Substitutions in a minibinder against a cyclophilin-type protein

A protein surface crowded with arginine and lysine poses an awkward chemical problem. These side chains are positively charged, flexible and comfortable in water, so a binder has to repay the cost of holding them still and displacing their solvent. Their charged tips can form salt bridges, while their hydrocarbon stems can lie against nonpolar groups. The target here, a PPIase cyclophilin-type domain-containing protein from Prymnesiophyceae, presented such a surface to a 93-residue minibinder. Every structure and every verdict on binding below came from computation, and none was measured.

Target sequence: MLVLLVAAAAQQRVLPFTILLNASLAPLGVRRVSKLVRTGFLDGQILYRVIPGFLVQFGVAADPTVHARWQRGEKRRLKDEPNRMPFRHGTLSFAGAGTDSRTSHLFVALAPNGVRLGRGTPHEATLGHVVSGMETWERVVANYQKSGYKDTGTLQGPLVQRGNAAAAAYPLLDRIRACHMECQ

Starting binder sequence: MKELLEYFLKSLKDFKENEKNPTKRKLQAVYLKFLKKVYSEFGKGNVSEEDQDKLYDFIDKVEDLLFLDPSLYTVQELIDKSISIVEEELKKQ

Modelled complex:
Amino acid sequence: MLVLLVAAAAQQRVLPFTILLNASLAPLGVRRVSKLVRTGFLDGQILYRVIPGFLVQFGVAADPTVHARWQRGEKRRLKDEPNRMPFRHGTLSFAGAGTDSRTSHLFVALAPNGVRLGRGTPHEATLGHVVSGMETWERVVANYQKSGYKDTGTLQGPLVQRGNAAAAAYPLLDRIRACHMECQ
Amino acid sequence: MKELLEYFLKSLKDFKENEKNPTKRKLQAVYLKFLKKVYSEFGKGNVSEEDQDKLYDFIDKVEDLLFLDPSLYTVQELIDKSISIVEEELKKQ
Repeated sequence: MLVLLVAAAAQQRVLPFTILLNASLAPLGVRRVSKLVRTGFLDGQILYRVIPGFLVQFGVAADPTVHARWQRGEKRRLKDEPNRMPFRHGTLSFAGAGTDSRTSHLFVALAPNGVRLGRGTPHEATLGHVVSGMETWERVVANYQKSGYKDTGTLQGPLVQRGNAAAAAYPLLDRIRACHMECQ
Repeated sequence: MKELLEYFLKSLKDFKENEKNPTKRKLQAVYLKFLKKVYSEFGKGNVSEEDQDKLYDFIDKVEDLLFLDPSLYTVQELIDKSISIVEEELKKQ
């Protein structure tokens, strides 16, 4: 059982949250997220797609050379796992593009239990859930709405290609300051 | 690729010989410094696509050892196994 601390830096303030990962639910996905956290992949990432009442999406590295590692080759795509726990407000899961497409793209669910997420989509297996600092995610929603960025999801491609430089026009977008694992 | 592997091997041997209070966290930091150098060389275009793919495969082996299953081993075993993995990879070069 693993505890993930991620601090989102909004303006001049670092706000914490903790996600509890449960390897028994999705061993492949939890193993991947553990590697992403421990190797610093998540550090400095922009929370680039935020839809109130739905999700916050991330998982594109701040540096495009770092991100390219996870776009190359069949070995970087995880086989799908059955979803063993219904999605709820605060669930962590992979974003993806259908069957066996999980790489590094992640989201935290904001949707009410079982609404619009985790309903048979092949790449959506519960990895764990937010156990503290859910209010940080509400701050992320508010900051995104104030950021001046209107086109949800269109920043993903530019971030993949150019890293954080692609969002220079939107300095109010929140970033993951740092992540670490606390093993139990 | 050979130069990057030699850099990592030297770092591991220096850590083995000179670190008075080795811990798993300190060993992981030696690797992360190597990983930063790998990404720097990739970003400069100094490594062919073929060598990038080989190096990613090598990196996966090391990361599985050091970050996913380190509780199976002592820090000394982790150091020695890491050195062995690098030496084995260098023989292929």

In the starting model, the binder faced a mostly helical site with its second and third helices. From helix 2, L32 rested on target T39, and Y39 lay against target T65, V66 and R69. Helix 3 supplied salt bridges, joining D53 to target R72, D57 to target K75, D60 to target K35, R69 and R76, E63 to target R69, D64 to target K35, and D69 to target R31. Among these acids, binder Y56, F67 and L68 leaned on the target's basic side chains. Each trial altered the working design, meaning the best variant up to that point, and was judged against it.

With L35→F, the first trial, the binder's predicted hold on the target loosened sharply. Binder L35, in helix 2, had only grazed target T39 and R69, and the phenylalanine variant could not be placed reliably on the target. A rigid ring may have been too bulky for the space, since light contact need not mean spare room. Leucine was retained.

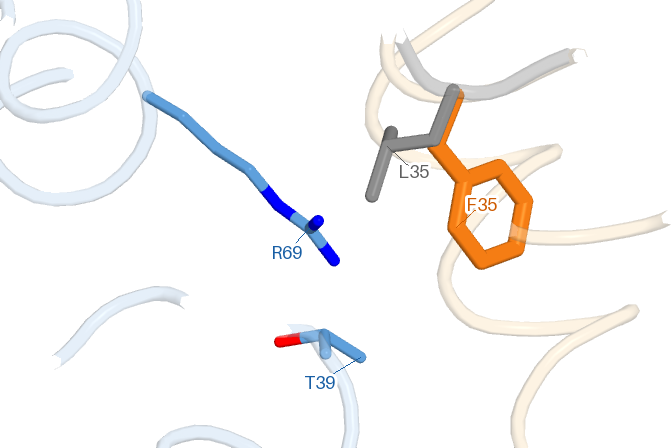
Binder L35→F laid onto the earlier design's pose, with the old side chain in gray, the new one in orange, and target T39 and R69 in blue. Throughout, dashed lines are the polar contacts of just the one model drawn; the text counts only contacts that most of the models share.

For predicted binding, L68→I in the second trial was beneficial. Binder L68, in helix 3, had rested against target R31 and K35, whereas isoleucine, which branches closer to the backbone, kept only R31. Binder D60 also lost its salt bridge to target K35, binder E63 its packing against that lysine, and binder D69 its bridge to target R31. These losses did not explain the improvement. I68 entered the working design.

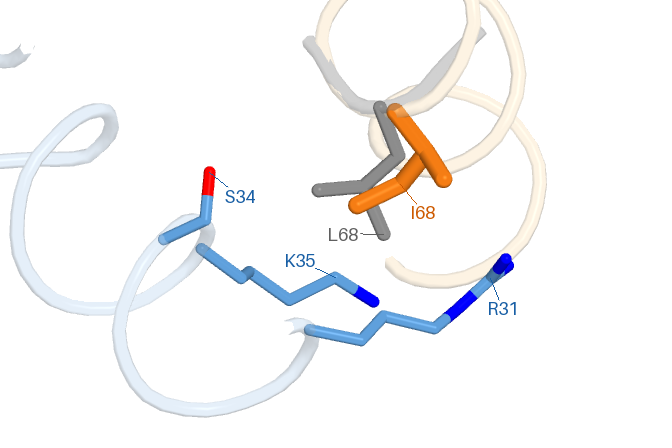
Binder L68→I beside target R31, S34 and K35.

In the third trial, the computed affinity with L32→Q/E63→D trailed far behind that of the working design. Binder L32 and E63 had both touched target T39, and E63 had also paired with target R69. The variant had no dependable pose and was dropped. Glutamine made a nonpolar contact site polar, and aspartate kept the charge but shortened its reach, so either could have been responsible.

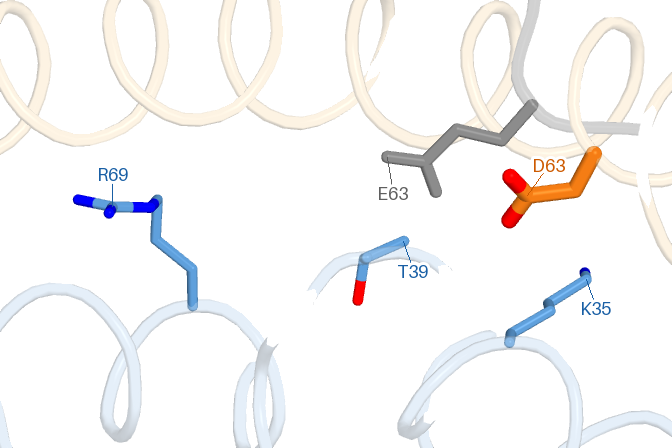
Binder E63→D with target K35, T39 and R69.

The fourth trial, Y39→F/F67→Y, was predicted to make the binder stick much less tightly. In effect, a hydroxyl moved from one ring to another. Binder Y39 had hydrogen-bonded to target R69, while F39 lacked that bond and lay against target T65, A68 and R69. Binder Y67 touched target R38 and T39 but lost the backbone hydrogen bond that F67 had made with R38. The whole binder shifted, gaining some packing on target R69 and R76 while separating binder L32 from target T39 and binder D64 from target R31. Neither substitution could be blamed alone, and neither was kept.

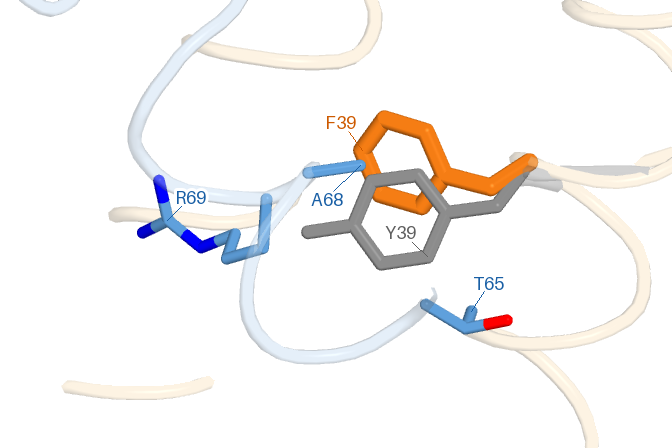
Binder Y39→F near target T65, A68 and R69, with the old binder laid onto the new pose.

In the G43→F/D60→Y variant of the fifth trial, modelled recognition of the target was far poorer. Binder G43, in helix 2, had scarcely reached target T65, but binder D60 had formed salt bridges with target R69 and R76. No convincing complex emerged. Removing a negative charge shared by those arginines was a plausible cause, although a large ring in place of glycine might also have interfered. The pair was discarded.

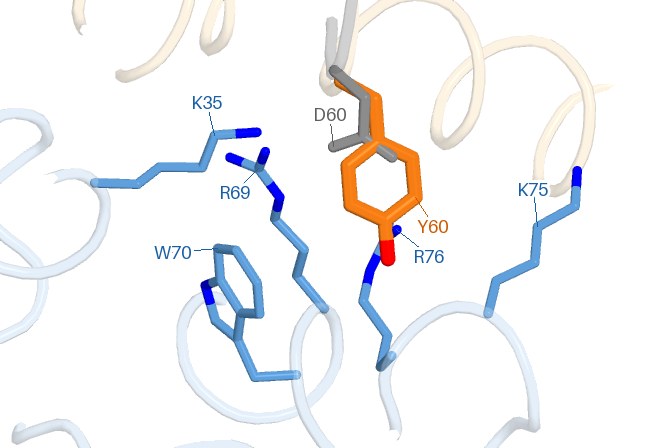
Binder D60→Y laid onto the earlier design's pose, among target K35, R69, W70, K75 and R76.

After G43→N/F67→E in the sixth trial, the binder showed a large loss in predicted affinity. Binder G43 had been marginal to the interface, whereas F67 had lain against target R38. Glutamate might seem a natural partner for arginine, but it lacks the broad face that a ring offers. With two changes and no trustworthy pose, that explanation remained an inference, and the working design stood.

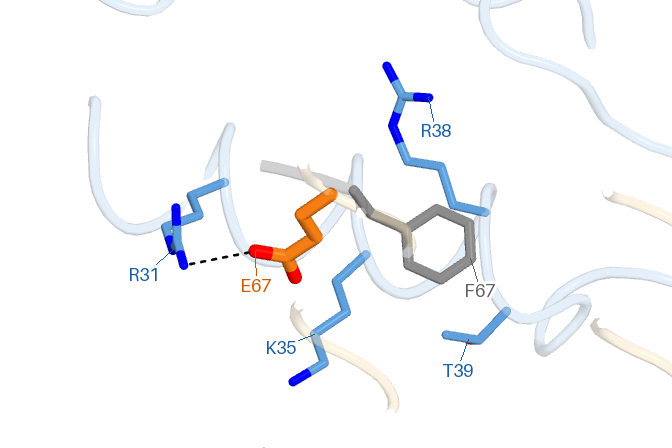
Binder F67→E with target R31, K35, R38 and T39.

With I59→M, the seventh trial, the modelled grip on the target weakened greatly. Binder I59, in helix 3, had just brushed target R69. Methionine is also nonpolar, though longer and more flexible, yet the variant had no reliable placement. The contacts offered no clear reason, and the substitution was set aside.

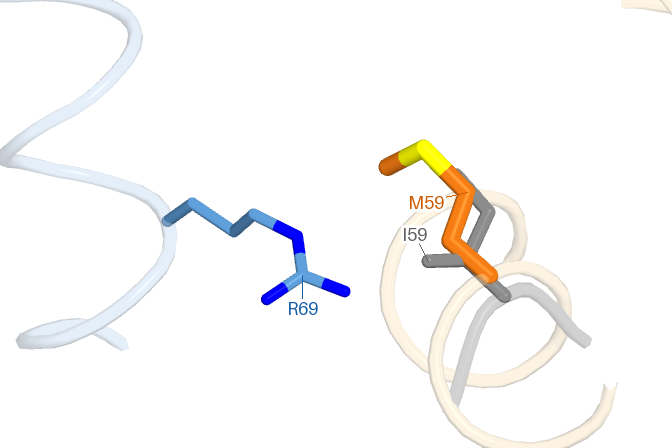
Binder I59→M beside target R69.

D64→Q, in the eighth trial, was strongly detrimental to predicted binding. Binder D64 had bridged target R31 and K35 from helix 3. Glutamine can form hydrogen bonds but carries no charge, so it probably could not replace those attractions. The model gave no credible arrangement of the complex, and aspartate stayed.

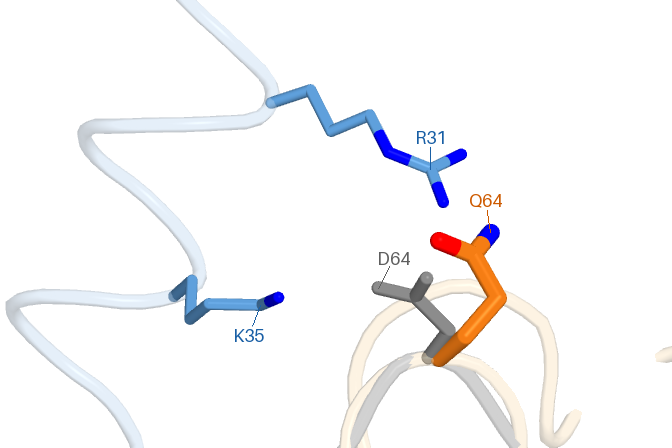
Binder D64→Q laid onto the earlier design's pose, next to target R31 and K35.

The expected affinity with L32→Q/L35→K, the ninth trial, fell far short of the working design's. Both binder leucines had faced target T39, L32 closely and L35 loosely, and without them the binder's position was uncertain. Lysine would have brought positive charge near target R69, while glutamine may have spoiled the packing on T39. L32→Q had now appeared in two rejected pairs, but neither isolated its effect.

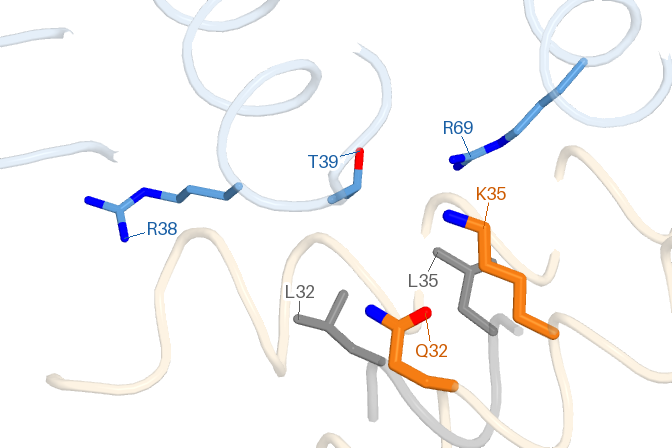
Binder L32→Q/L35→K with target R38, T39 and R69.

In the tenth trial, E63→L/P70→D made the binder adhere far less tightly in the prediction. Binder E63 had packed against target T39 and paired with target R69, whereas binder P70, further along helix 3, had no consistent partner. The variant yielded no dependable pose and was not kept. The lost glutamate charge was the likelier cause, though replacing proline could have altered the local backbone.

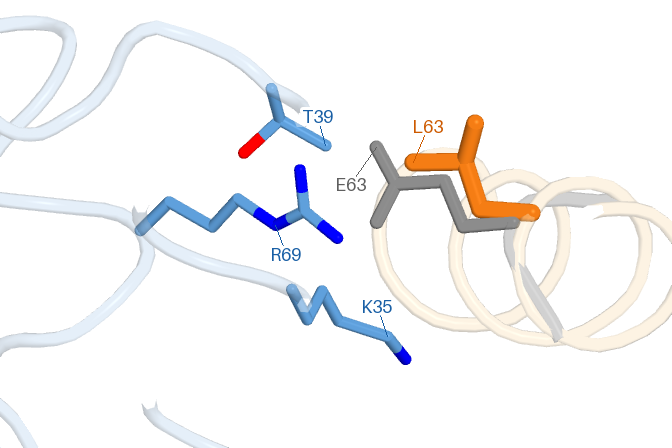
Binder E63→L laid onto the earlier design's pose, near target K35, T39 and R69.

In the eleventh trial's Y39→L variant, computed recognition was much poorer. The binder's tyrosine had spread across target T65, V66 and R69 and hydrogen-bonded to the arginine. Leucine offered neither a flat ring nor a hydroxyl, which may explain why the binder could no longer be positioned with confidence. Tyrosine remained.

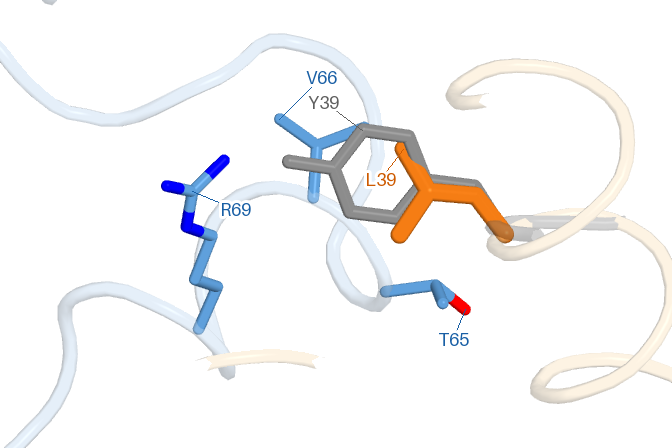
Binder Y39→L laid onto the earlier design's pose, against target T65, V66 and R69.

After F42→I in the twelfth trial, the binder showed a gain in predicted affinity. Binder F42, in helix 2, had hardly touched target T65, but isoleucine packed against it. Elsewhere, binder F67 gained contact with target T39. The smaller, branched side chain may have fitted the threonine better and let the helices settle. I42 joined I68 in the working design.

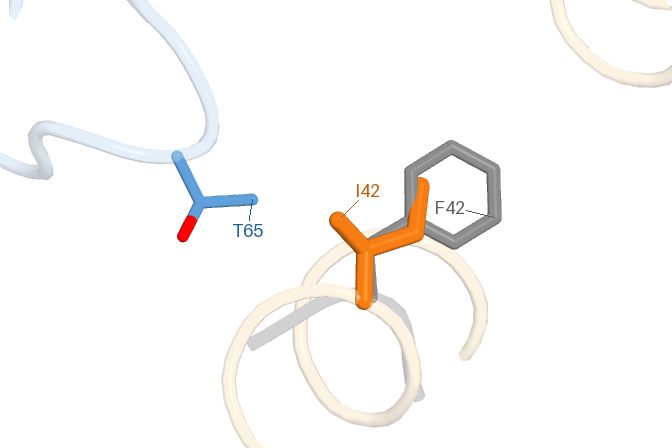
Binder F42→I beside target T65.

With F67→T, the thirteenth trial, the predicted hold loosened greatly. Binder F67 had covered target R38 and T39, while threonine made no lasting contact. Binder D60 regained its salt bridge to target K35, but binder E49 lost a backbone hydrogen bond with target R72. Threonine was probably too short to span the gap that the ring had filled, and phenylalanine was kept.

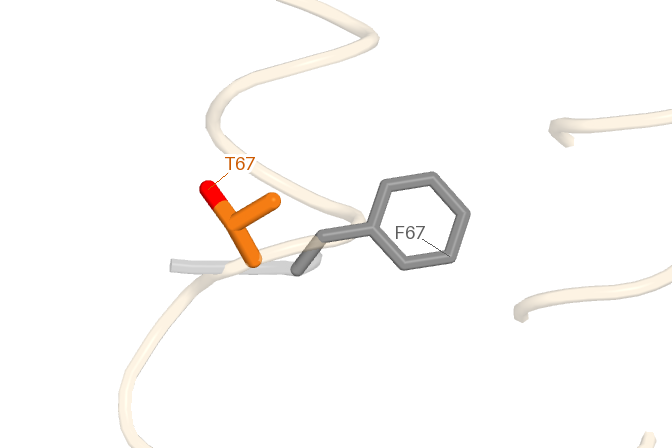
Binder F67→T with the old binder laid onto the new pose and no target residue near enough to draw.

For modelled binding, D69→L in the fourteenth trial was highly detrimental. In the working design, binder D69 had only skimmed target R31, and leucine found no steady partner. So small a change in contacts did not account for so large a loss. Charge acts at a distance, however, and the aspartate may have helped attract this basic surface. It was retained.

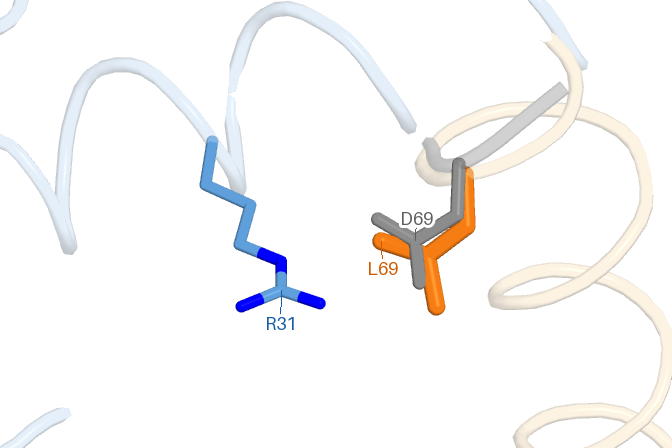
Binder D69→L near target R31.

In the fifteenth trial, the predicted affinity conferred by L35→Q/I59→M exceeded that of the working design. Both old residues had made only glancing contact. Now binder Q35 hydrogen-bonded to the backbone of target T39, and binder M59 lay against target R69. Binder D60 also recovered its bridge to target K35, while binder F67 lost its packing on target T39. I59→M alone had fared very badly, before I42 was present, so its effect may have depended on its neighbours, or Q35 may have outweighed its cost. Without a trial of L35→Q alone, the credit could not be divided. Both were carried forward.

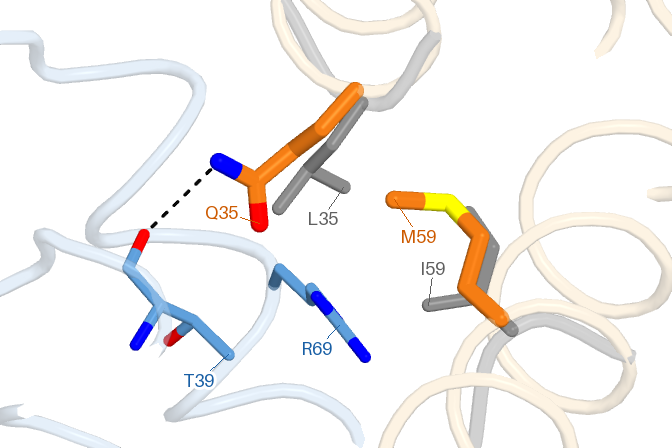
Binder L35→Q/I59→M with target T39 and R69.

Put simply, Y56→V in the sixteenth trial was expected to make the binder stick far less tightly. Binder Y56, in helix 3, had rested on target R69 and R72, whereas valine touched target R69 and R76. Contact survived, but a small branched group was probably a poor replacement for an aromatic face against arginine, and valine is also less at home in a helix. Tyrosine stayed.

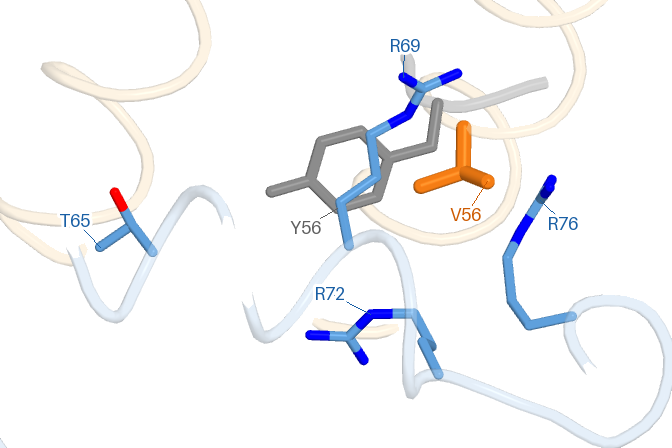
Binder Y56→V among target T65, R69, R72 and R76.

In the D64→H variant of the seventeenth trial, predicted recognition was far poorer. The salt bridges from binder D64 to target R31 and K35 disappeared, histidine had no consistent contact, and the binder adopted a different pose. Histidine is mostly uncharged at neutral pH, so this result, like that with glutamine, suggested a need for negative charge here. The substitution was rejected.

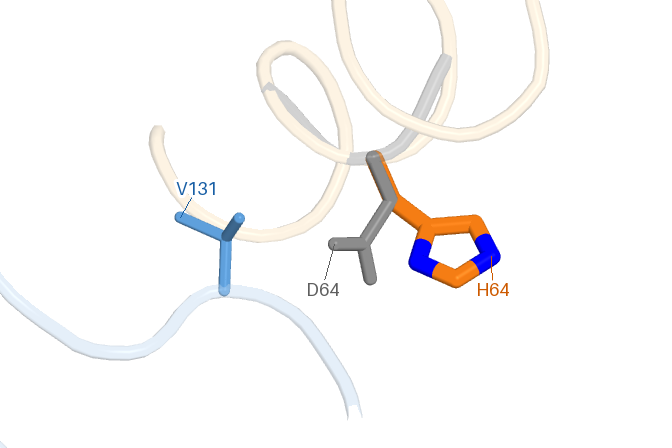
Binder D64→H near target V131, with the old binder laid onto the new pose.

The best design overall carried L35→Q/F42→I/I59→M/L68→I. It ranked far above the start in predicted binding, and its interface was modelled with confidence.

Final binder sequence: MKELLEYFLKSLKDFKENEKNPTKRKLQAVYLKFQKKVYSEIGKGNVSEEDQDKLYDFMDKVEDLLFIDPSLYTVQELIDKSISIVEEELKKQ

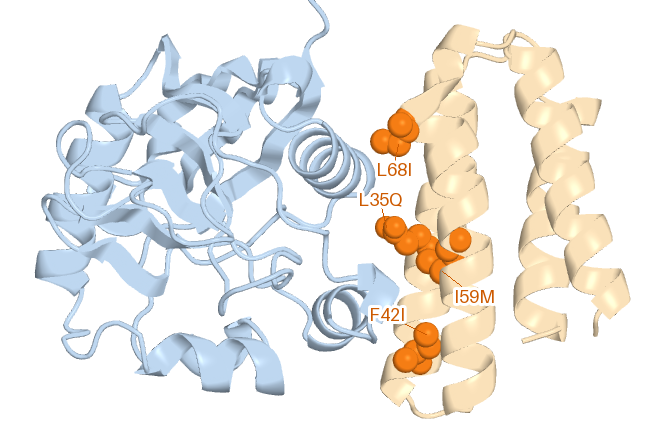
The whole final complex, with the target in pale blue, the binder in pale orange, and side chains that differ from the start as orange spheres.

Taken together, the predictions favored an acidic helix 3 facing the target's basic residues. In the final model, binder D60 paired with target K35, R69 and R76, binder E63 with target K35 and R69, binder D64 with target R31 and K35, and binder D69 with target R31. Single substitutions supported keeping D64 and D69, while the evidence for D60 and E63 came from paired changes. Binder E49 and D53 bridged to target R72, and binder D57 to target K75, but these were never varied.

The predictions also favored aromatic rings against the target's arginines, with binder Y39 and Y56 at target R69 and binder F67 at target R38. Around them, the preferred binder had L32 on target T39, I42 on target T65, and I68 on target R31, S34 and K35, along with the combination of Q35 reaching the target backbone and M59 lying on target R69. The changes to avoid, by these predictions, were neutralizing the tested acids, trading those three rings for smaller nonaromatic side chains, putting phenylalanine at binder position 35, and introducing M59 without the substitutions that accompanied it in the final design.